# Editing an antibody Fv against a putative Se/S carrier protein

The target is a putative Se/S carrier protein-like domain-containing protein from Actinomycetota, possibly just one domain of it.

Target sequence: MREPTVPYVVYGFGSTHDALVGERTLLEADVTTVTIPTPKGIGGLCGISLRVPWLEGADADVALLRAGCRWTARIEMLDF

Starting Fv: VH: EVQLQQSGPVLVKPGASVKISCKASGYTFTDYYIHWVRQSNGKSLEWIGRILPLDGSTSYKHNFKDKASLTVDKSSSTAYMELHSLTSEDSAVYYCARRTLYYWGQGTTLTVSS VL: QAVVTQESALTTSPGETVTLTCRSSTGAGAGGYTFNWVQEKPDHLFTGLIAGNTYRMPGVPARFSGSLIGDKAALTITGAQTEDEAIYFCALKSNGLNVFGGGTKLTVL

A model of the two together, with the target as the first chain:
Amino acid sequence: MREPTVPYVVYGFGSTHDALVGERTLLEADVTTVTIPTPKGIGGLCGISLRVPWLEGADADVALLRAGCRWTARIEMLDF
Amino acid sequence: EVQLQQSGPVLVKPGASVKISCKASGYTFTDYYIHWVRQSNGKSLEWIGRILPLDGSTSYKHNFKDKASLTVDKSSSTAYMELHSLTSEDSAVYYCARRTLYYWGQGTTLTVSS
Amino acid sequence: QAVVTQESALTTSPGETVTLTCRSSTGAGAGGYTFNWVQEKPDHLFTGLIAGNTYRMPGVPARFSGSLIGDKAALTITGAQTEDEAIYFCALKSNGLNVFGGGTKLTVL
Repeated sequence: MREPTVPYVVYGFGSTHDALVGERTLLEADVTTVTIPTPKGIGGLCGISLRVPWLEGADADVALLRAGCRWTARIEMLDF
Repeated sequence: EVQLQQSGPVLVKPGASVKISCKASGYTFTDYYIHWVRQSNGKSLEWIGRILPLDGSTSYKHNFKDKASLTVDKSSSTAYMELHSLTSEDSAVYYCARRTLYYWGQGTTLTVSS
Repeated sequence: QAVVTQESALTTSPGETVTLTCRSSTGAGAGGYTFNWVQEKPDHLFTGLIAGNTYRMPGVPARFSGSLIGDKAALTITGAQTEDEAIYFCALKSNGLNVFGGGTKLTVL
């Protein structure tokens, strides 16, 4: 039986455009970034979100803020 | 236009140290990690480490922690890699790269020969 | 220490679809790891192609795509061209660290 044990920060956005700009921004800043379906239970967001290893969360925050990329949600979660 | 211009080829004897430079232009130097990679025997790539010029923070592959020292000079937009205690096994072409290994310098050939 | 394994060589023909694979000893590309792909053309001309498993870098032709297939990362060239003859490296990225595979030599024709 396998359970999610890896800690992440997940950024949700209000539009697909903003999520795609965020993805480019994080990848170009050398942040480990995976595009995932937006986690269930977070309303008002587009269908894709950006998942970053928890240890890289501070680097991700800085990169997004410097680029003017505004997330609508930022959550911490365990995933595979 | 983004450019990474590396210093010229180096020939040294075993036991020496060498400092390789990578001068960046065409972008905001402080904003992006500079990665260092070497290619031995014209094929194998080994990632050495990275440095963020903004704050000087570094990450190294474990086997290079005592071999390489990464620094930057923000005023000249230049990244440096110093290589220590060289042996013939360190003979390789050394590259700097940025933007998730997208832009690469032209390489610096290091030959360590007795 | 992770080991990243690639095919040593593959041969294809112009117009064909070819898939290069990359496998980590530590498992699939999910779970805090991603793969980047780099192309080396003759005279040490290196260019990044794919970041974050699937993101095609600006200026990279659309025939290149990255994906995860099972426990492997894959680089697919849809409609290979003669100029795609090169060595392709994948790099496993995790927590600021990178590990390169041995490279795949792709011959076209």

All structures and binding effects here are predicted, not measured, and could be wrong. HC and LC mark the antibody's heavy and light chains, each numbered sequentially. Residues without a chain label belong to the target.

The starting design sits over a target helix and the loop after it. In that loop, Asp30 forms salt bridges with HC Arg50 and LC Lys93, hydrogen-bonds to HC His35 and lies against HC Tyr33. On the helix, HC Arg99 pairs with Glu28, HC Tyr32 rests against the same residue, and LC Tyr55 covers Arg24 and Leu27. Further out, HC Asp31 pairs with Arg66, LC Thr34 contacts Thr32, and the LC Gly32 backbone hydrogen-bonds to Tyr8.

## HC Tyr33Ser + LC Asn53Asp + LC Gly96Pro

As modeled, this variant appears to impair binding, so the starting design stays. HC Ser33, in CDR-H1, trades ring packing on Asp30 for a hydrogen bond to Asp59. LC Pro96 settles against Leu55 and Glu56, while LC Asp53 gives up a faint contact with Val34. The pose shifts, moving HC Tyr32 from Glu28 to Arg66 and breaking the bonds between HC Arg50 and Asp30. No single edit can be blamed.

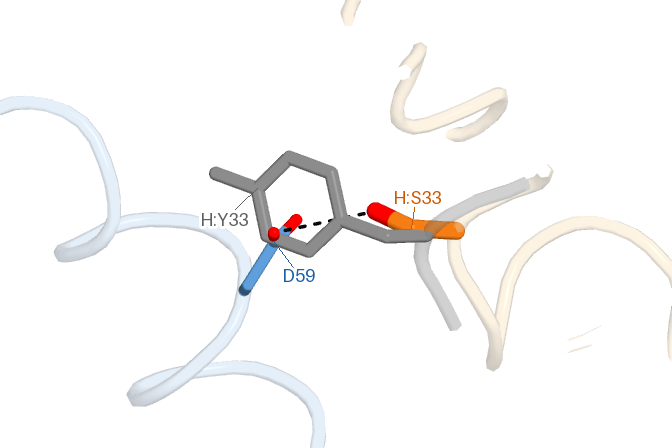
HC Tyr33Ser near Asp59, with the old binder overlaid on the new pose, the old side chain gray, the new one orange and target residues blue. In every panel, a dashed line is a polar contact in that particular model; the text follows the consensus of the predictions, so the two can differ.

## HC His35Asn + HC Thr100Leu + LC Thr34Ile

The predicted verdict is strongly destabilizing, and the edits are dropped. They replace the histidine bonded to Asp30 and enlarge two threonines, one skimming Leu27, Glu28 and Asp30, the other resting on Thr32. No reliable pose emerges, so a lost bond and crowding are only possible explanations.

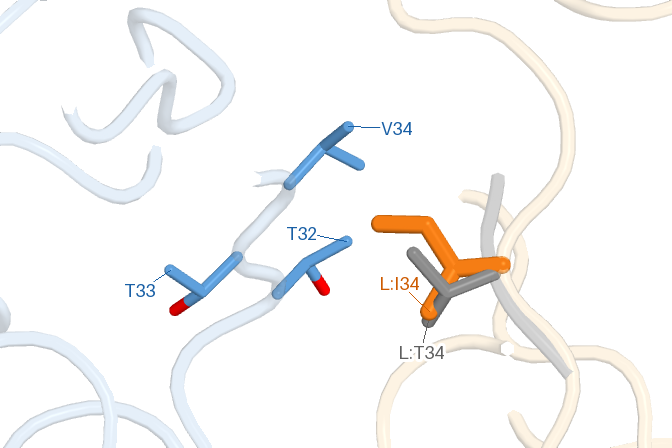
LC Thr34Ile beside Thr32, Thr33 and Val34, overlaid on the earlier pose.

## HC Leu54Arg

Following this edit, predicted binding is enhanced, and the variant becomes the best design so far. In CDR-H2, the leucine only grazed Arg66, whereas the longer arginine lies against it. Arginines can stack despite their like charges, which may help here, but the contacts do not fully explain the gain.

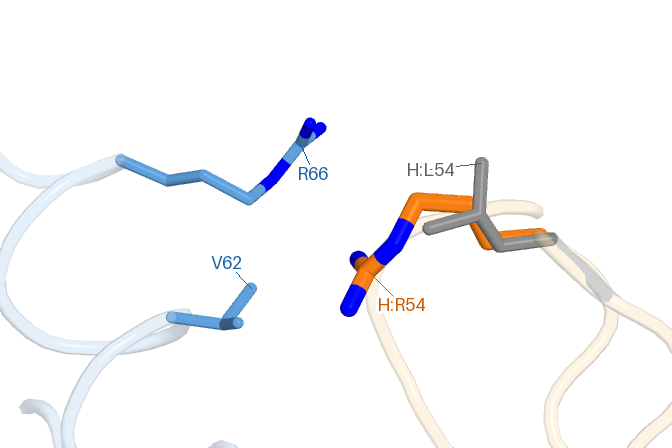
HC Leu54Arg with Val62 and Arg66.

## HC Asp31Gln + LC Gly29Asp + LC Ser94His

Predicted affinity is about the same, and the edits are not kept. Neutral HC Gln31 loses the salt bridge to Arg66, and HC Arg99 ends up near the like-charged Arg24. LC position 29 still just brushes Arg2, and LC position 94 still has no lasting contact. The Arg66 bridge seems dispensable in this combination.

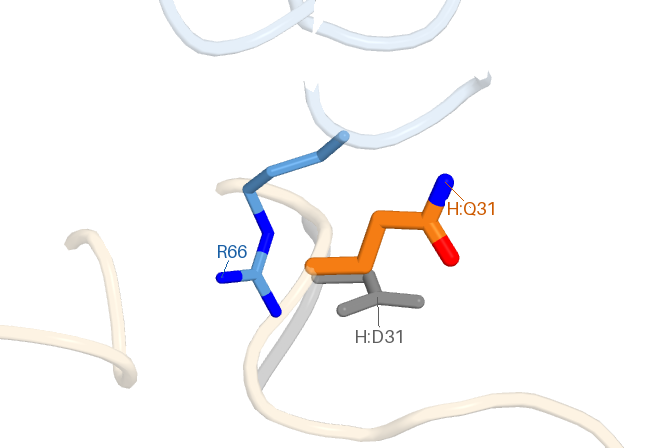
HC Asp31Gln near Arg66.

## HC Thr100Tyr

The modeled interface is plausibly far less stable, so the threonine stays. This CDR-H3 residue lightly touches Leu27 and Asp30, and with tyrosine no dependable pose is found. A light contact need not mean spare room: the ring is probably too bulky here.

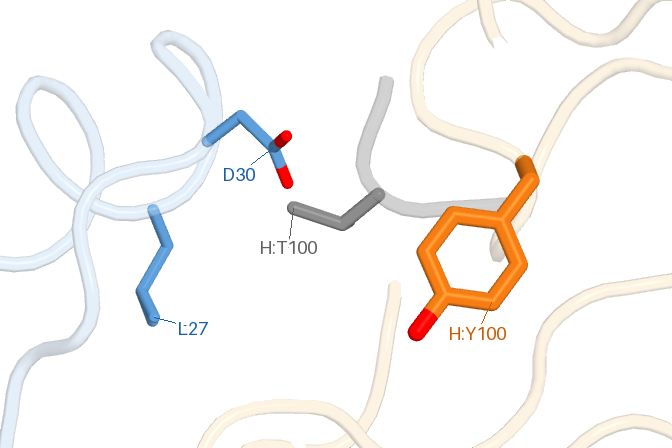
HC Thr100Tyr with Leu27 and Asp30, overlaid on the earlier pose.

## HC Tyr33Ser + HC Arg99Phe + LC Gly29Thr

In the model, this set appears to impair binding severely and is discarded. Phenylalanine cannot replace the salt bridge from HC Arg99 to Glu28, and serine removes the ring over Asp30. The LC edit alters a marginal contact with Arg2. Without a credible pose, the two HC losses are suspects, though neither is isolated.

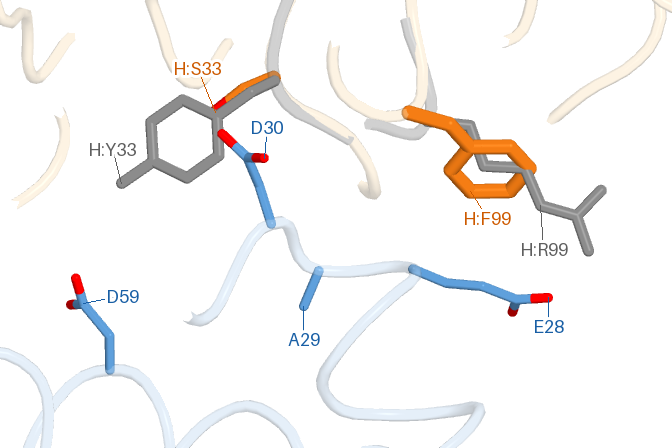
HC Arg99Phe + HC Tyr33Ser with Glu28, Ala29, Asp30 and Asp59, overlaid on the earlier pose.

## HC Thr100Ser + LC Ala30Gly + LC Gly96Arg

The computed verdict is stabilizing, and all three edits join the best design so far. One methyl group smaller than threonine, HC Ser100 turns a glancing contact into a hydrogen bond with the Leu27 backbone. In CDR-L3, LC Arg96 reaches where glycine made no stable contact, pairing with Asp59 and hydrogen-bonding to the Leu55 backbone. LC position 30 stays off the interface. Either new attachment could account for the gain.

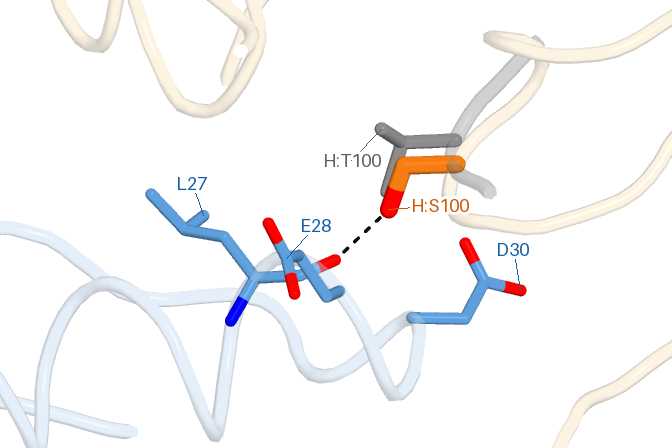
HC Thr100Ser with Leu27, Glu28 and Asp30.

## LC Tyr55Leu

With this edit, predicted binding is essentially unaltered, and tyrosine is retained. Leucine at this CDR-L2 position covers Arg24 and Leu27 as the ring did. Nonpolar contact seems sufficient, with no need for aromaticity or a hydroxyl.

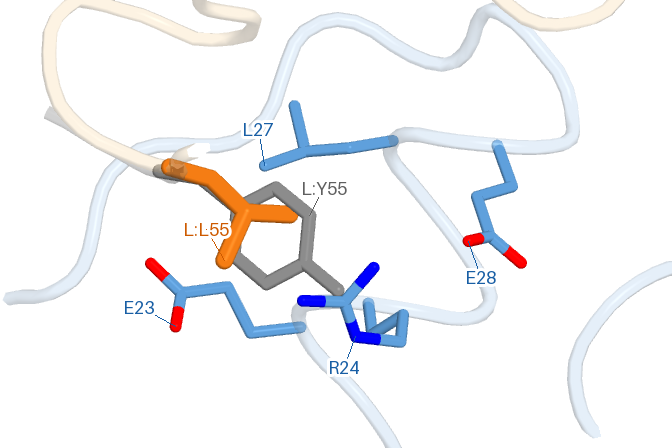
LC Tyr55Leu with Glu23, Arg24, Leu27 and Glu28.

## LC Lys93Tyr

Expected affinity is heavily compromised, and the lysine stays. Tyrosine at this CDR-L3 position keeps the hydrogen bond to the Asp30 backbone and lies against Asp30 and Thr32, but cannot form the salt bridge. LC Thr34 also loses Thr32, while LC Tyr55 gains a hydrogen bond to Glu28. Lost charge and awkward bulk may both matter.

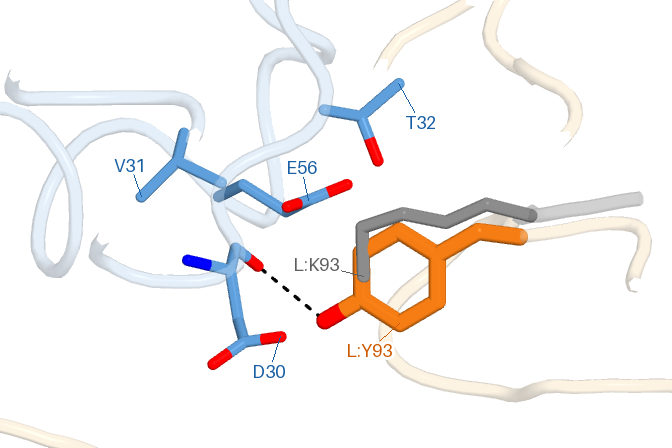
LC Lys93Tyr with Asp30, Val31, Thr32 and Glu56.

## HC His35Tyr

The computed interface is plausibly less stable, so the edit is set aside. Tyrosine still hydrogen-bonds to Asp30 and adds packing there. However, HC Tyr33 loses its contact with Asp30, HC Arg50 loses its bond to that residue's backbone, and several other contacts rearrange. The larger ring may disturb its neighbors.

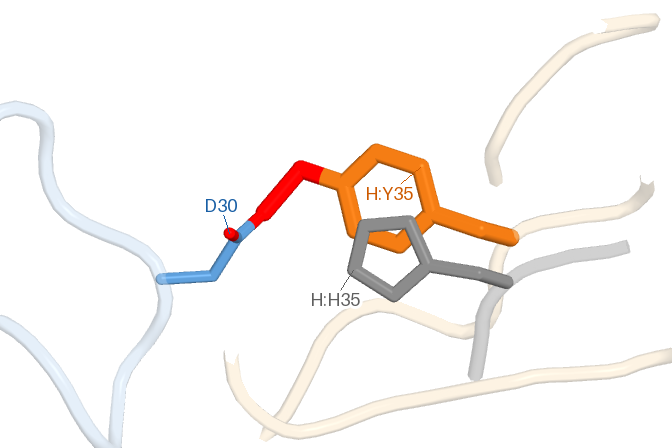
HC His35Tyr beside Asp30.

## LC Lys93Val

This substitution appears to weaken modeled binding and is not adopted. Short, uncharged valine loses both bonds to Asp30 and the packing on Val31, and only grazes Thr32. Both lysine replacements remove the charge, suggesting that it matters. Tyrosine's larger penalty may reflect its size.

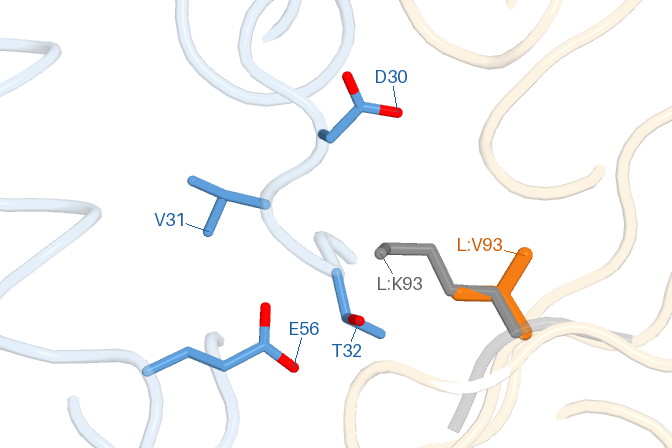
LC Lys93Val with Asp30, Val31, Thr32 and Glu56.

## HC Tyr33Glu + HC Arg54Phe

The prediction here is strongly destabilizing, and neither edit is kept. HC Glu33 still lies against Asp30, but now sets one negative charge beside another. HC Phe54 hardly reaches Arg66, and HC Arg50 loses its bond to the Asp30 backbone. Repulsion is a likely cause, though the paired edits cannot be separated.

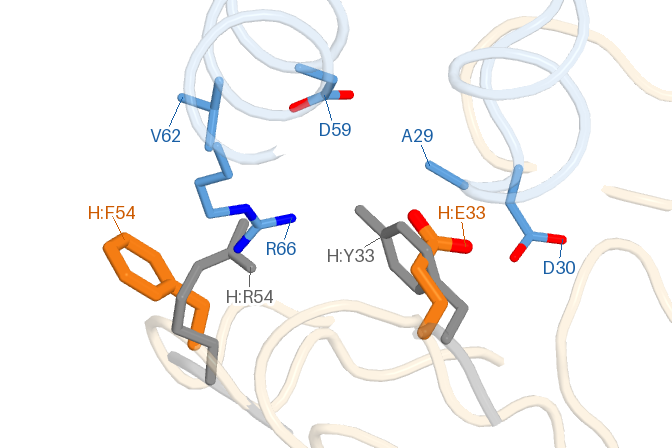
HC Tyr33Glu + HC Arg54Phe with Ala29, Asp30, Asp59, Val62 and Arg66.

## HC Ser100Tyr

After this edit, predicted binding is reduced, so serine remains. Tyrosine loses the hydrogen bond to the Leu27 backbone and only skims that residue. New bonds from LC Lys93 to Thr32 and Glu56 evidently do not compensate. Tyrosine has now fared worse than both threonine and serine, consistent with a tight space.

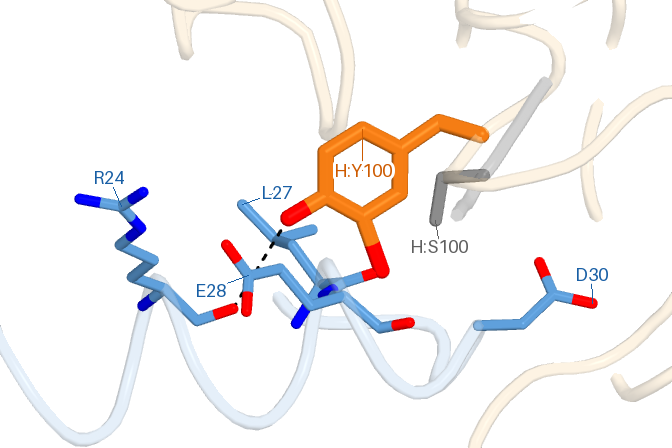
HC Ser100Tyr with Arg24, Leu27, Glu28 and Asp30.

## HC Asp31Phe + HC Tyr33Phe + LC Arg96Gly

Computed affinity is compromised, and the best design so far stands. HC Phe31 swaps the Arg66 salt bridge for packing, while HC Phe33 keeps a ring on Asp30. LC Gly96 gives up both Asp59 and Leu55. HC Arg54 also comes off Arg66, and HC Arg50 loses its bond to the Asp30 backbone. The outcome fits a useful role for LC Arg96 without proving it.

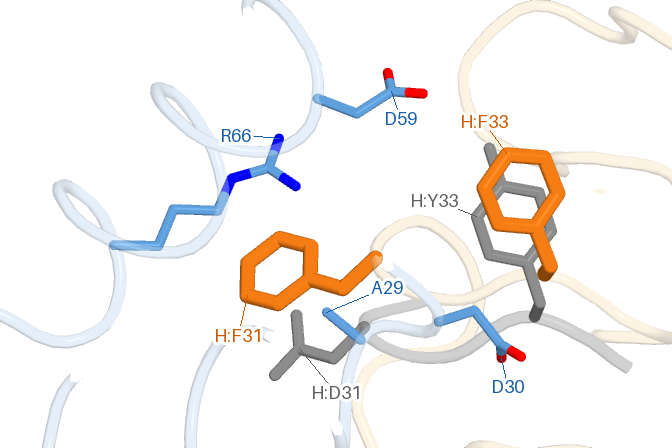
HC Tyr33Phe + HC Asp31Phe with Ala29, Asp30, Asp59 and Arg66.

## HC Arg50Gln + LC Tyr55Leu

The predicted interface is plausibly more stable, and both edits are carried forward. LC Leu55 again covers Arg24 and Leu27. In CDR-H2, HC Gln50 abandons both bonds to Asp30 and makes no lasting contact. Meanwhile, HC Tyr33 gains a hydrogen bond to Asp59, HC Tyr32 meets Ala29, and HC Asp31 packs against Arg66 in place of HC Arg54.

LC Tyr55Leu alone made little difference to the same design, which points to HC Arg50Gln or to the combination. Removing an arginine from the busy surroundings of Asp30 may let CDR-H1 settle better.

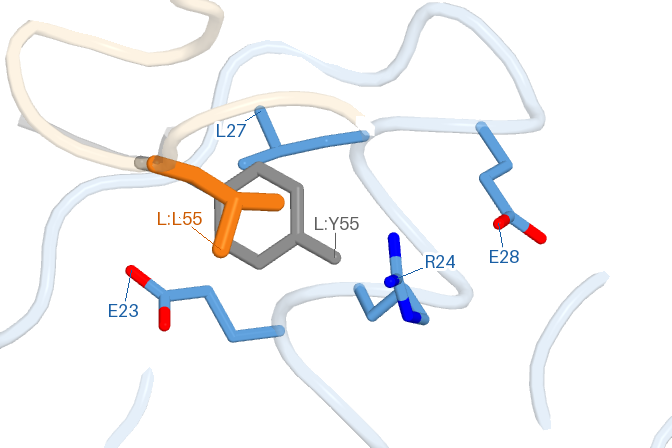
LC Tyr55Leu with Glu23, Arg24, Leu27 and Glu28.

## The final design

That variant is the best overall, with a confidently modeled interface and far better predicted binding than the start. It carries HC Arg50Gln + HC Leu54Arg + HC Thr100Ser + LC Ala30Gly + LC Tyr55Leu + LC Gly96Arg.

Final sequence: VH: EVQLQQSGPVLVKPGASVKISCKASGYTFTDYYIHWVRQSNGKSLEWIGQILPRDGSTSYKHNFKDKASLTVDKSSSTAYMELHSLTSEDSAVYYCARRSLYYWGQGTTLTVSS VL: QAVVTQESALTTSPGETVTLTCRSSTGAGGGGYTFNWVQEKPDHLFTGLIAGNTLRMPGVPARFSGSLIGDKAALTITGAQTEDEAIYFCALKSNRLNVFGGGTKLTVL

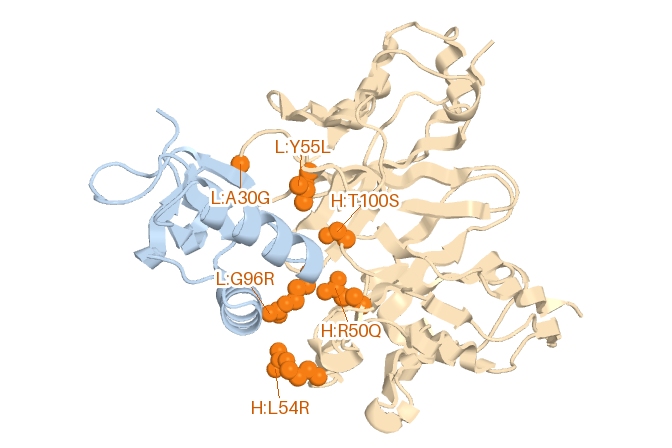
The whole final complex, with the target pale blue, the binder pale orange and side chains that differ from the start as orange spheres.

## What this target wants from a binder

The predictions favor a close fit around Asp30, with a ring at HC Tyr33, a compact hydrogen-bonding partner at HC His35 and a long, positive side chain at LC Lys93. In the final design, that lysine bonds to the Asp30 backbone while its charge pairs with Glu56. The favored designs also meet Glu28 with HC Arg99 and Asp59 with LC Arg96, though neither arginine is tested alone.

Beside Leu27, the models prefer a small polar residue at HC position 100 and accept leucine or tyrosine at LC position 55. Near Arg66, they favor arginine over leucine at HC position 54.

They argue against bulk at HC positions 35 and 100, against removing the charge at LC position 93, and probably against a tiny or acidic residue at HC position 33. Not every salt bridge needs preserving: the best predicted design gives up the one from HC Arg50 to Asp30.